# Antibody edits at the surface of a bacterial small RNA 2'-O-methyltransferase

Target, bacterial small RNA 2'-O-methyltransferase: MVSTLHDERLDTVVRELLGSGATSVLDLGCGPGELLLRLRGHAQFARLLGIDIDERALADARFALGLDWLRPDPRLAVRLGSFAQVDRDLTGFDAAVMLETIEHIDPGHLPRVERAVFATMHPGVVLVTTPNQEYNLLHGMAAGRKRHPGHHFEWTRAQFQHWAGGVAQRHSYTVSFTDLGPPDSARGSSSQMARFVVKDAP

Starting antibody Fv, with each chain numbered sequentially: VH: QVQLVQSGAEVKKPGSSVKVSCKASGYTFLDGFINWVRQAPGQGLEWMGRVIPFFDWTDYAEKFKKRVTITADKSTSTAYMELSSLRSEDTAVYYCARIPYSYDALDYWGQGTLVTVSS VL: EIVLTQSPDFQSVTPKEKVTITCSANSAVEAIYWYQQKPDQSPKLWVHGTSKLASGVPSRFSGSGSGTDFTLTINSLEAEDAATYYCHHDEDYTQTFGGGTKVEIK

Predicted complex (target, then binder):
């Protein structure tokens, strides 16, 4: 079976979450619930919560996940909201994921999102994926064009790693990077992932 | 040792433009937001807008959106604010101030630039 | 747009007395920042994150509050505390200041 880039991203995130030993996961910007649908198939996860600002996407997620049925999965929920606000209800999760989410955030709000996720929620593992701007030419795009009209920015690998390194230093995480999708020797892959792991807790 | 040093006072005629500079030093310019705040004589503080140099991104207060242009030159670590179509009520001290990436506070302020608009 | 309303506009206070300045928002904010400004000077950051004193700020100052209602307190007014105090927020791409509270020694 031929896997799409999207399927490859989801599979990689699932493998990382399973390998981390996380039992509770926040899906920040969960959209129609595709990651949550895959995660609920694994007994390791005791609590799965998706958050998105898009009511239509959440309606699709509730349908796909069966959340409005008489006997919904008790581990699983989705919530309308913005994770740019500090929300103490979201503390205590083992892991959080921002899958292709960050590029839709206005740059002026990015520091608040960072504080909400890394300081307030403060999960043991955070996974962030975003497009690699360097790869856009290999998709046949004109220089300077973005892949999606809803993107406020798209980062080169150097830009993403600079941002992620700063986040890790400010909040006491280590960070590592993985290219997602078919590689190009000069430009990397179409997507990129940062994996943040909290430094030793007492 | 963060410093924000602004250009000197200016006297302008109604209908003209003014461009105020704000040179930053003592920190990594890309890791801060430069904000512009004005204060008319005897009045309070009024936020005009900001530039986020890392993203080449600007935000403007609605009141000033059509008349203000805020820019940054990363090579000189300098932000600029240009206000056009000047009126006498634009007479004020104009400040630049930094919000560091990790806080939401204007932790360092420039010395201010007096702009006087008179005929 | 979030509007900050400071009260009072002006206080004349006997030395060593307590000063209380309020800042009310028309909708909830995560935190309020306070600035001190003396005549012919730039504002100085005084309190950040609602309650955290900036470097060099005397312990007689305190900030508190949450949601829509915030307070700056000077427990025992000193002569050097005579200034104008502004509250401030940085939410929703915009920033606004309160109208200011001028504190003078009686």
């Amino acid at each position: 079976m031929v896997s799409t880039l999207h399927d490859e991203r989801l599979d990689t995130v699932v493998r990382e979450l399973l390998g981390s030993g996380a039992t509770s996961v926040l899906d920040l910007g969960c959209g129609p619930g595709e990651l949550l649908l895959r995660l609920r198939g694994h007994a390791q996860f005791a609590r799965l919560l998706g958050i998105d600002i898009d009511e239509r996407a959440l309606a699709d997620a509730r349908f796909a996940l069966g959340l409005d049925w008489l006997r919904p999965d008790p581990r699983l929920a989705v919530r309308l909201g913005s994770f740019a606000q500090v929300d103490r209800d979201l503390t205590g999760f083992d892991a959080a994921v921002m899958l292709e989410t960050i590029e839709h955030i206005d740059p002026g709000h990015l520091p608040r999102v960072e504080r909400a996720v890394f300081a307030t929620m403060h999960p043991g593992v955070v996974l962030v994926t975003t497009p690699n701007q360097e790869y856009n030419l290999l998709h046949g795009m004109a220089a300077g064009r973005k892949r999606h009209p809803g993107h406020h920015f798209e980062w080169t690998r150097a830009q993403f790693q600079h941002w992620a390194g700063g986040v890790a230093q400010r909040h006491s995480y280590t960070v590592s990077f993985t290219d997602l999708g078919p590689p190009d020797s000069a430009r990397g892959s179409s997507s990129q992932m940062a994996r943040f792991v909290v430094k030793d807790a007492p | 040792q963060v410093q924000l040093v602004q250009s000197g006072a200016e006297v302008k005629k109604p209908g003209s433009s003014v461009k105020v500079s704000c040179k930053a030093s003592g920190y990594t310019f890309l890791d801060g937001f430069i904000n512009w705040v004005r204060q008319a004589p005897g009045q309070g503080l009024e936020w005009m807008g900001r530039v986020i140099p890392f993203f080449d991104w600007t935000d403007y207060a609605e009141k000033f959106k059509k008349r203000v242009t805020i820019t940054a030159d990363k090579s000189t670590s300098t932000a600029y604010m240009e206000l056009s179509s000047l009126r006498s009520e634009d007479t004020a001290v104009y400040y630049c101030a930094r919000i560091p990436y990790s806080y939401d506070a204007l932790d360092y302020w420039g010395q201010g630039t007096l702009v006087t608009v008179s005929s | 747009e979030i509007v900050l309303t400071q009260s009072p506009d002006f206080q004349s206070v006997t030395p060593k007395e307590k000063v209380t300045i309020t800042c009310s928002a028309n909708s909830a904010v995560e935190a309020i920042y306070w600035y001190q400004q003396k005549p012919d000077q730039s504002p100085k950051l005084w309190v950040h994150g609602t309650s955290k004193l900036a470097s060099g700020v005397p312990s007689r100052f305190s900030g508190s509050g949450s949601g829509t209602d915030f307070t700056l307190t000077i427990n025992s007014l000193e002569a050097e505390d005579a200034a104008t105090y502004y509250c401030h927020h940085d939410e929703d791409y915009t920033q606004t200041f309160g109208g200011g509270t001028k504190v003078e020694i009686k």

All structures and binding effects are computed estimates that await experimental confirmation.

## Heavy CDR2 and the CDR3 loops

Trial 1 combines heavy Phe54Leu, heavy Ser102Thr and light Thr94Pro. Phe54 lies against target Trp155, Gln159 and His162, Ser102 grazes target Arg115 and Arg170, and Thr94 has no steady contact. With these edits, the binder is predicted to far outperform the starting design, and all three are kept. Leu54 trades Trp155 for target Trp163 and adds a backbone hydrogen bond to Gln159, while heavy Arg50 gains a salt bridge to target Asp106. Leucine may fit more closely, though this trial cannot separate the edits.

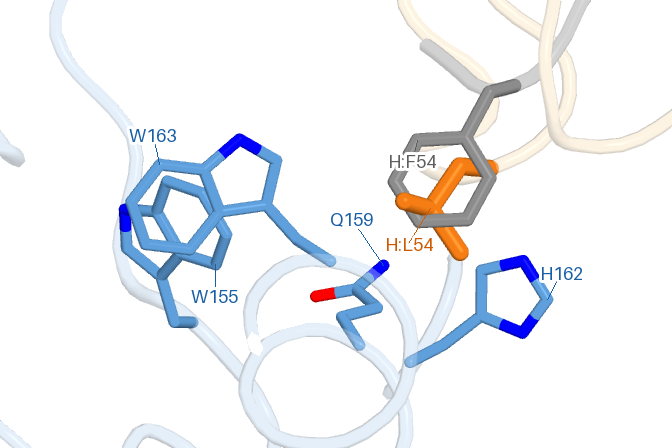
Heavy Phe54Leu beside target Trp155, Gln159, His162 and Trp163, with the old side chain gray, the new one orange and target residues blue. Dashes in these pictures mark polar contacts in a single prediction; the text follows the consensus of the predictions, so the two can differ.

Trial 2 makes heavy Thr58Tyr, light Asp90Thr and light Tyr93Leu. Asp90 has a backbone hydrogen bond with target Arg112, Tyr93 grazes target Asp106, and Thr58 has no steady contact. Predicted binding goes up against the best design so far, and the edits are carried forward. Thr90 only brushes target His109 and Arg112, and neither Tyr58 nor Leu93 holds a contact. The benefit may be indirect, since heavy Tyr101 now rests against target Trp163 and heavy Thr102 against target Arg170.

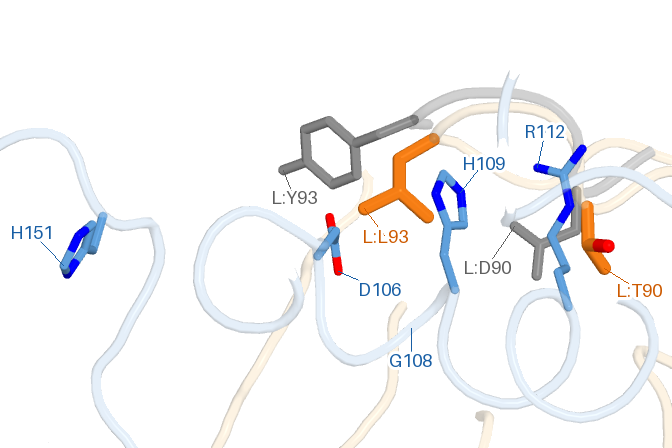
Light Asp90Thr and Tyr93Leu near target Asp106, His109 and Arg112.

Trial 3 makes heavy Tyr103Phe, at a residue that skims target Pro111 and Arg115. For this variant, predicted affinity stays about level, and the edit is not kept. Phenylalanine makes the same faint contacts, suggesting that the hydroxyl contributes little.

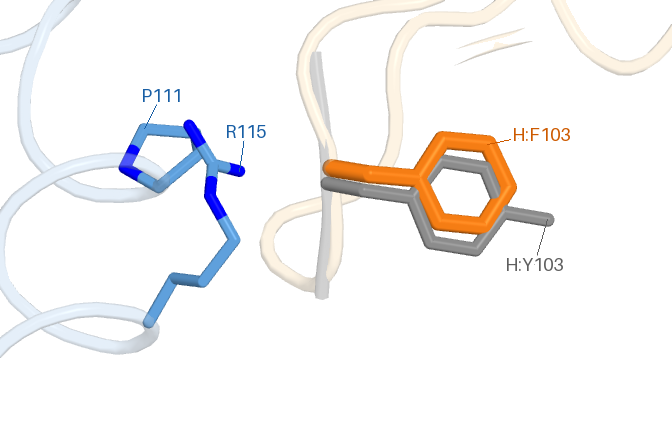
Heavy Tyr103Phe near target Pro111 and Arg115.

## Heavy CDR2 and neighboring loops of both chains

Trial 4 combines heavy Leu54Phe, light Ala31Ser and light Leu93Tyr. Leu54 touches target Gln159, His162 and Trp163, while neither light residue has a steady contact. If these edits are made, the binder is expected to bind far worse, so they are dropped. Phe54 reaches target Trp155 but loses the backbone hydrogen bond to Gln159. The light positions stay out of contact, making the ring the likeliest cause.

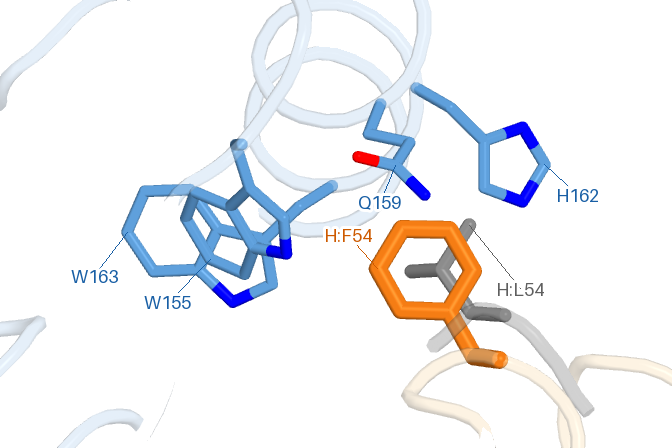
Heavy Leu54Phe among target Trp155, Gln159, His162 and Trp163.

Trial 5 introduces heavy Phe55Asp, heavy Tyr101Phe and light Glu30Tyr. Phe55 covers target Pro107, Leu110, Phe153, Trp155 and Gln159. Tyr101 meets target Leu110, Pro111 and Trp163, and Glu30 touches target Gln85 and hydrogen-bonds to the target Val86 backbone. Relative to the best design so far, predicted affinity is greatly lowered, and the edits are discarded. Asp55 retains only Trp155, with a new hydrogen bond. Phe101 shifts to target Arg170, and Tyr30 lies against target Gln85 and Arg112. A carboxylate probably suits the largely nonpolar patch around position 55 poorly, although the other edits may contribute.

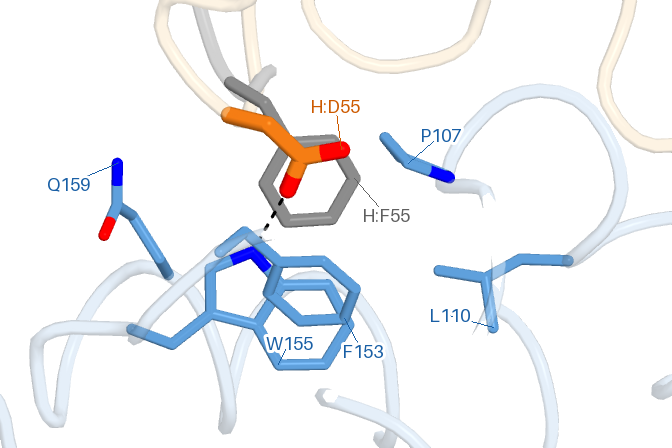
Heavy Phe55Asp by target Pro107, Leu110, Phe153, Trp155 and Gln159.

Trial 6 makes heavy Leu30Ile, heavy Arg50Ile and light Thr90Arg. Leu30 touches target His162, Arg50 grazes target Asp106 and Gly108, and Thr90 skims target His109 and Arg112. With these edits, the binder falls far short of the best design so far in the prediction, and none is kept. Ile30 still meets His162, Ile50 has no steady contact, and Arg90 hydrogen-bonds to the Gly108 backbone. Removing a positive charge near Asp106 and adding one near Arg112 could both be costly.

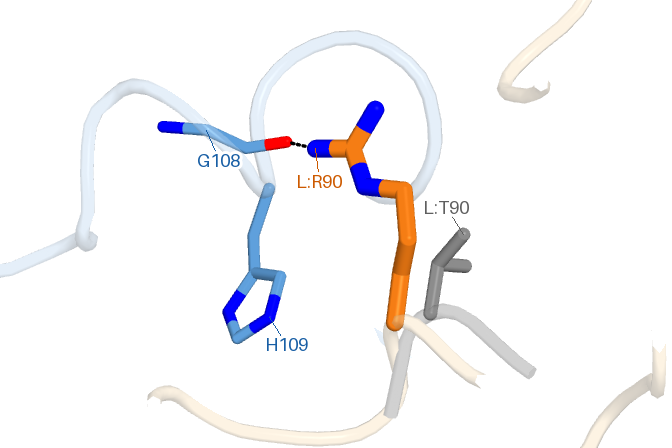
Light Thr90Arg near target Gly108 and His109.

Trial 7 makes heavy Leu54Phe alone, replacing the leucine that meets target Gln159, His162 and Trp163. Computed binding goes sharply down, so leucine stays. As in trial 4, the backbone hydrogen bond to Gln159 disappears, and heavy Leu30, Phe55 and Trp57 each lose a contact. The bulkier ring seems to unsettle its neighbors. This edit is enough to account for trial 4, and it suggests that Leu54 supplies much of the gain in trial 1.

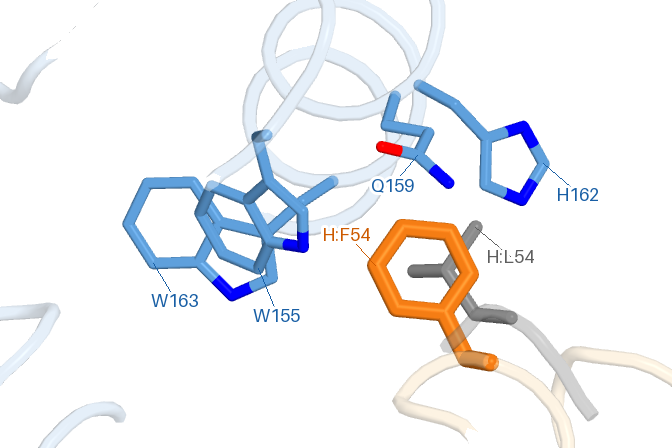
Heavy Leu54Phe on its own, with target Trp155, Gln159, His162 and Trp163.

Trial 8 combines heavy Ile52Pro, Phe55Leu and Tyr101Leu. Ile52 rests on target Pro107, Phe55 spans the patch around target Phe153 and Trp155, and Tyr101 meets target Leu110, Pro111 and Trp163. For this variant, predicted affinity falls steeply, and the edits are set aside. Pro52 only brushes Pro107, and Leu55 keeps the patch except for Leu110. Leu101 gives up all the tyrosine's contacts for a backbone hydrogen bond with target Arg115. Lost packing at 52 or 101 is a plausible cause.

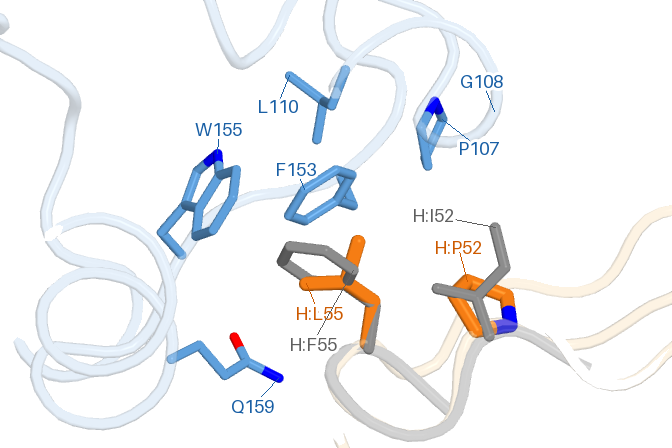
Heavy Phe55Leu and Ile52Pro near target Pro107, Leu110, Phe153 and Trp155.

## The CDR1 loops and heavy position 55

Trial 9 makes heavy Thr28Ser, where threonine just reaches target His162. If this edit is made, the binder is expected to bind about equally well, and it is not adopted. Serine makes the same marginal contact, so the methyl group appears unimportant.

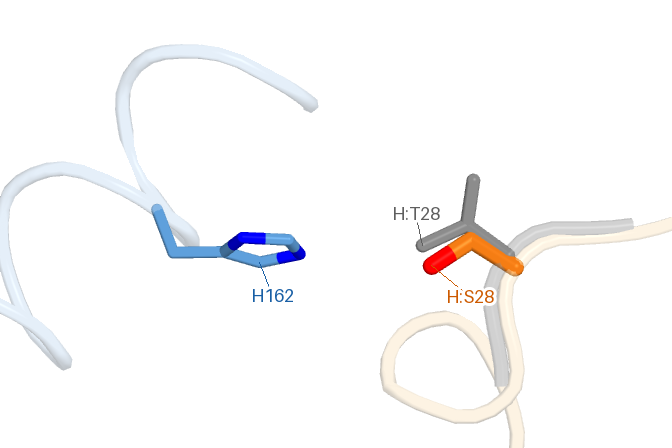
Heavy Thr28Ser near target His162.

Trial 10 brings together heavy Phe55Leu, heavy Tyr101Phe and light Glu30Lys. The old residues touch the target's Phe153–Trp155 patch, its Leu110, Pro111 and Trp163, and its Gln85 and Val86, respectively. Predicted affinity is neither clearly raised nor lowered, and the best design so far stands. Leu55 keeps most of its patch, and Phe101 keeps the tyrosine's contacts. Lys30 loses the hydrogen bond to Val86 and puts a positive charge near target Arg112. The edits may be individually neutral or may offset one another.

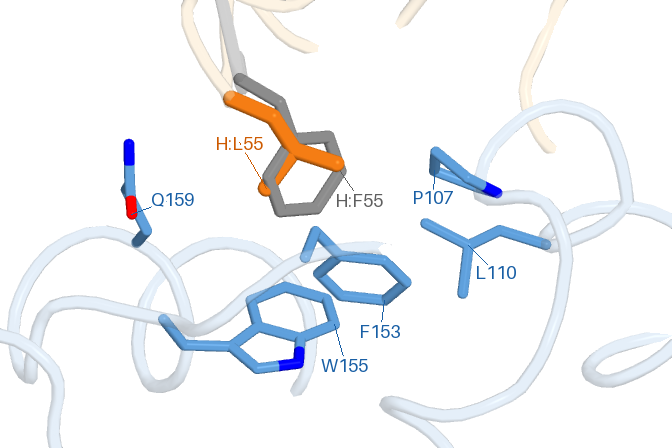
Heavy Phe55Leu with target Pro107, Leu110, Phe153, Trp155 and Gln159.

Trial 11 makes heavy Thr28Asn, Leu30Ala and Phe55Met. Thr28 grazes target His162, Leu30 lies against it, and Phe55 covers the target's Phe153–Trp155 patch. With these edits, the binder roughly matches the best design so far in the prediction, and none is retained. Asn28 and Ala30 preserve the contacts with His162, while Met55 holds target Pro107, Phe153 and Trp155. A flexible nonpolar side chain apparently can stand in for the ring.

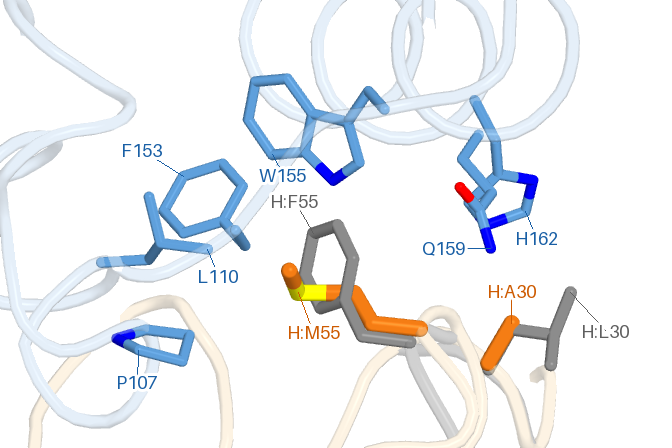
Heavy Phe55Met and Leu30Ala near target Pro107, Phe153, Trp155 and His162.

Trial 12 makes heavy Phe55Leu alone, replacing the ring that touches target Pro107, Leu110, Phe153, Trp155 and Gln159. Predicted binding goes up, and the edit is carried forward. Leu55 keeps all these partners except Leu110, and light Thr90 gains a backbone hydrogen bond with target His109. Several heavy CDR3 contacts are lost, so the contacts alone do not explain the gain, though leucine may simply fit better. By inference, the accompanying edits cancel this benefit in trial 10 and outweigh it in trial 8.

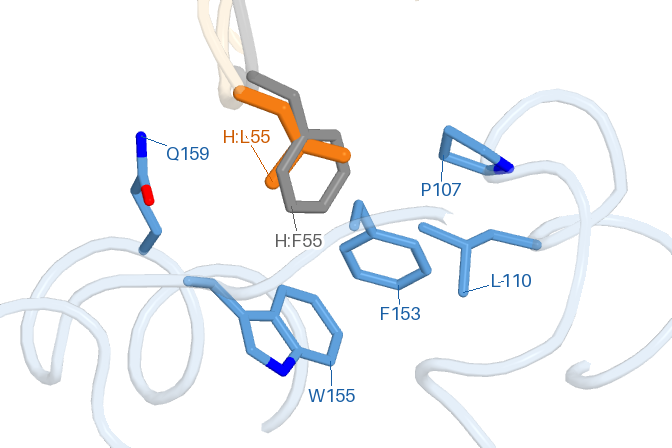
Heavy Phe55Leu on its own, among target Pro107, Leu110, Phe153, Trp155 and Gln159.

## Polar and nonpolar contacts of the heavy chain

Trial 13 combines heavy Arg50His, Leu54Asp and Asp104Gly. Arg50 and Asp104 form salt bridges with target Asp106 and Arg112, respectively, and Leu54 sits against target Gln159, His162 and Trp163. For this variant, predicted affinity falls far below that of the best design so far, and the edits are dropped. No reliable binding arrangement emerges. Disrupting two salt bridges and placing a charge at a packing site could each contribute.

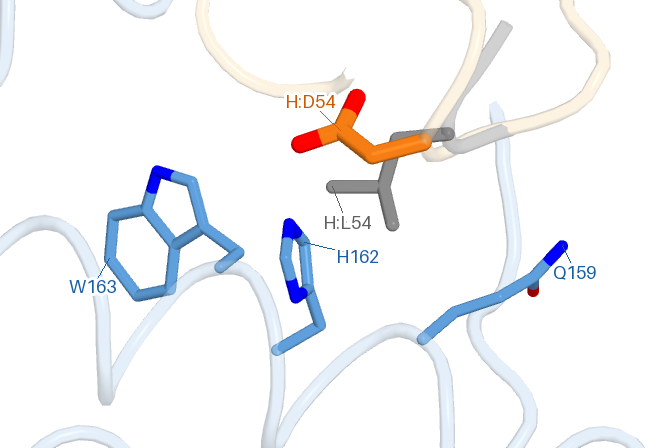
Heavy Leu54Asp with target Gln159, His162 and Trp163.

Trial 14 makes heavy Asp31Ile, Ile52Phe and Leu55Asp. Asp31 hydrogen-bonds to target His162, Ile52 touches target Pro107, and Leu55 fills the target's Phe153–Trp155 patch. If these edits are made, the binder is expected to bind far worse, and none is kept. Its placement is too uncertain to assign contacts. Aspartate at 55 is again a suspect, but a lost hydrogen bond at 31 or crowding at 52 may also matter.

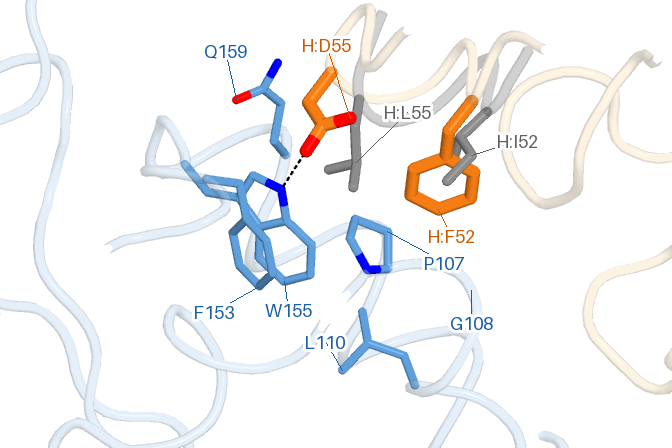
Heavy Leu55Asp and Ile52Phe near target Pro107, Phe153, Trp155 and Gln159.

Trial 15 makes heavy Tyr101Trp, where tyrosine lies against target Leu110 and Trp163. Relative to the best design so far, predicted affinity is lowered, so tyrosine stays. Tryptophan keeps both contacts and adds target Pro111. The contacts do not explain the decline, though the larger ring may be harder to accommodate.

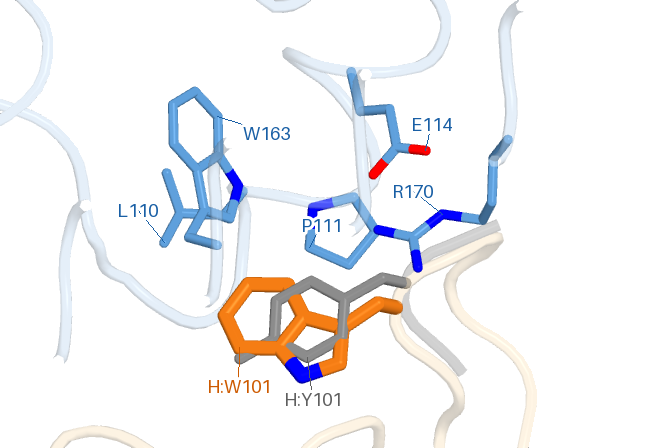
Heavy Tyr101Trp near target Leu110, Pro111 and Trp163.

## The complete interface

The best design overall comes from trial 12 and is predicted to bind far better than the start, with a confidently modelled interface. It carries heavy Phe54Leu, Phe55Leu, Thr58Tyr and Ser102Thr, and light Asp90Thr, Tyr93Leu and Thr94Pro.

Final sequence: VH: QVQLVQSGAEVKKPGSSVKVSCKASGYTFLDGFINWVRQAPGQGLEWMGRVIPLLDWYDYAEKFKKRVTITADKSTSTAYMELSSLRSEDTAVYYCARIPYTYDALDYWGQGTLVTVSS VL: EIVLTQSPDFQSVTPKEKVTITCSANSAVEAIYWYQQKPDQSPKLWVHGTSKLASGVPSRFSGSGSGTDFTLTINSLEAEDAATYYCHHTEDLPQTFGGGTKVEIK

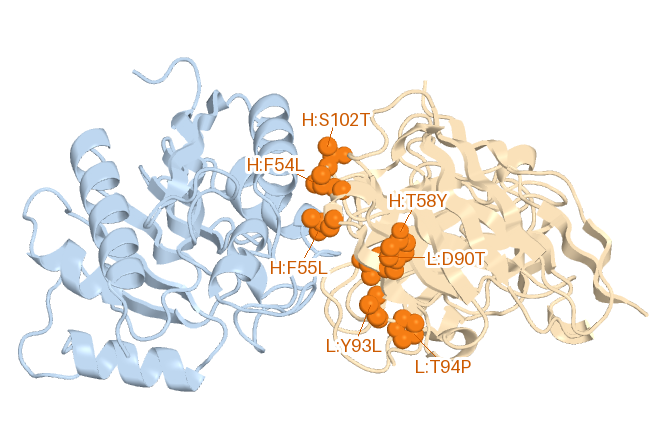
The final complex, with the target pale blue, the binder pale orange and side chains that differ from the start as orange spheres.

The predictions favor medium-sized nonpolar side chains in heavy CDR2. Leucine beats phenylalanine both at 54, against target Gln159, His162 and Trp163, and at 55, against target Pro107, Phe153 and Trp155. Heavy Ile52 and Trp57 also cover Pro107. At heavy 101, a single aromatic ring appears to suit target Leu110 and Trp163, with tyrosine preferred to tryptophan.

Around this core, the favored design pairs heavy Arg50 with target Asp106, heavy Asp31 with target His162, and heavy Asp104 and light Glu91 with target Arg112, although none of these pairs is tested alone. Heavy 28 and 103 tolerate conservative edits.

The predictions argue most clearly against phenylalanine at heavy 54 and tryptophan at heavy 101. On the weaker evidence of combined edits, they also disfavor aspartate at heavy 54 or 55, proline or phenylalanine at heavy 52, loss of the salt bridges, and added positive charge near target Arg112.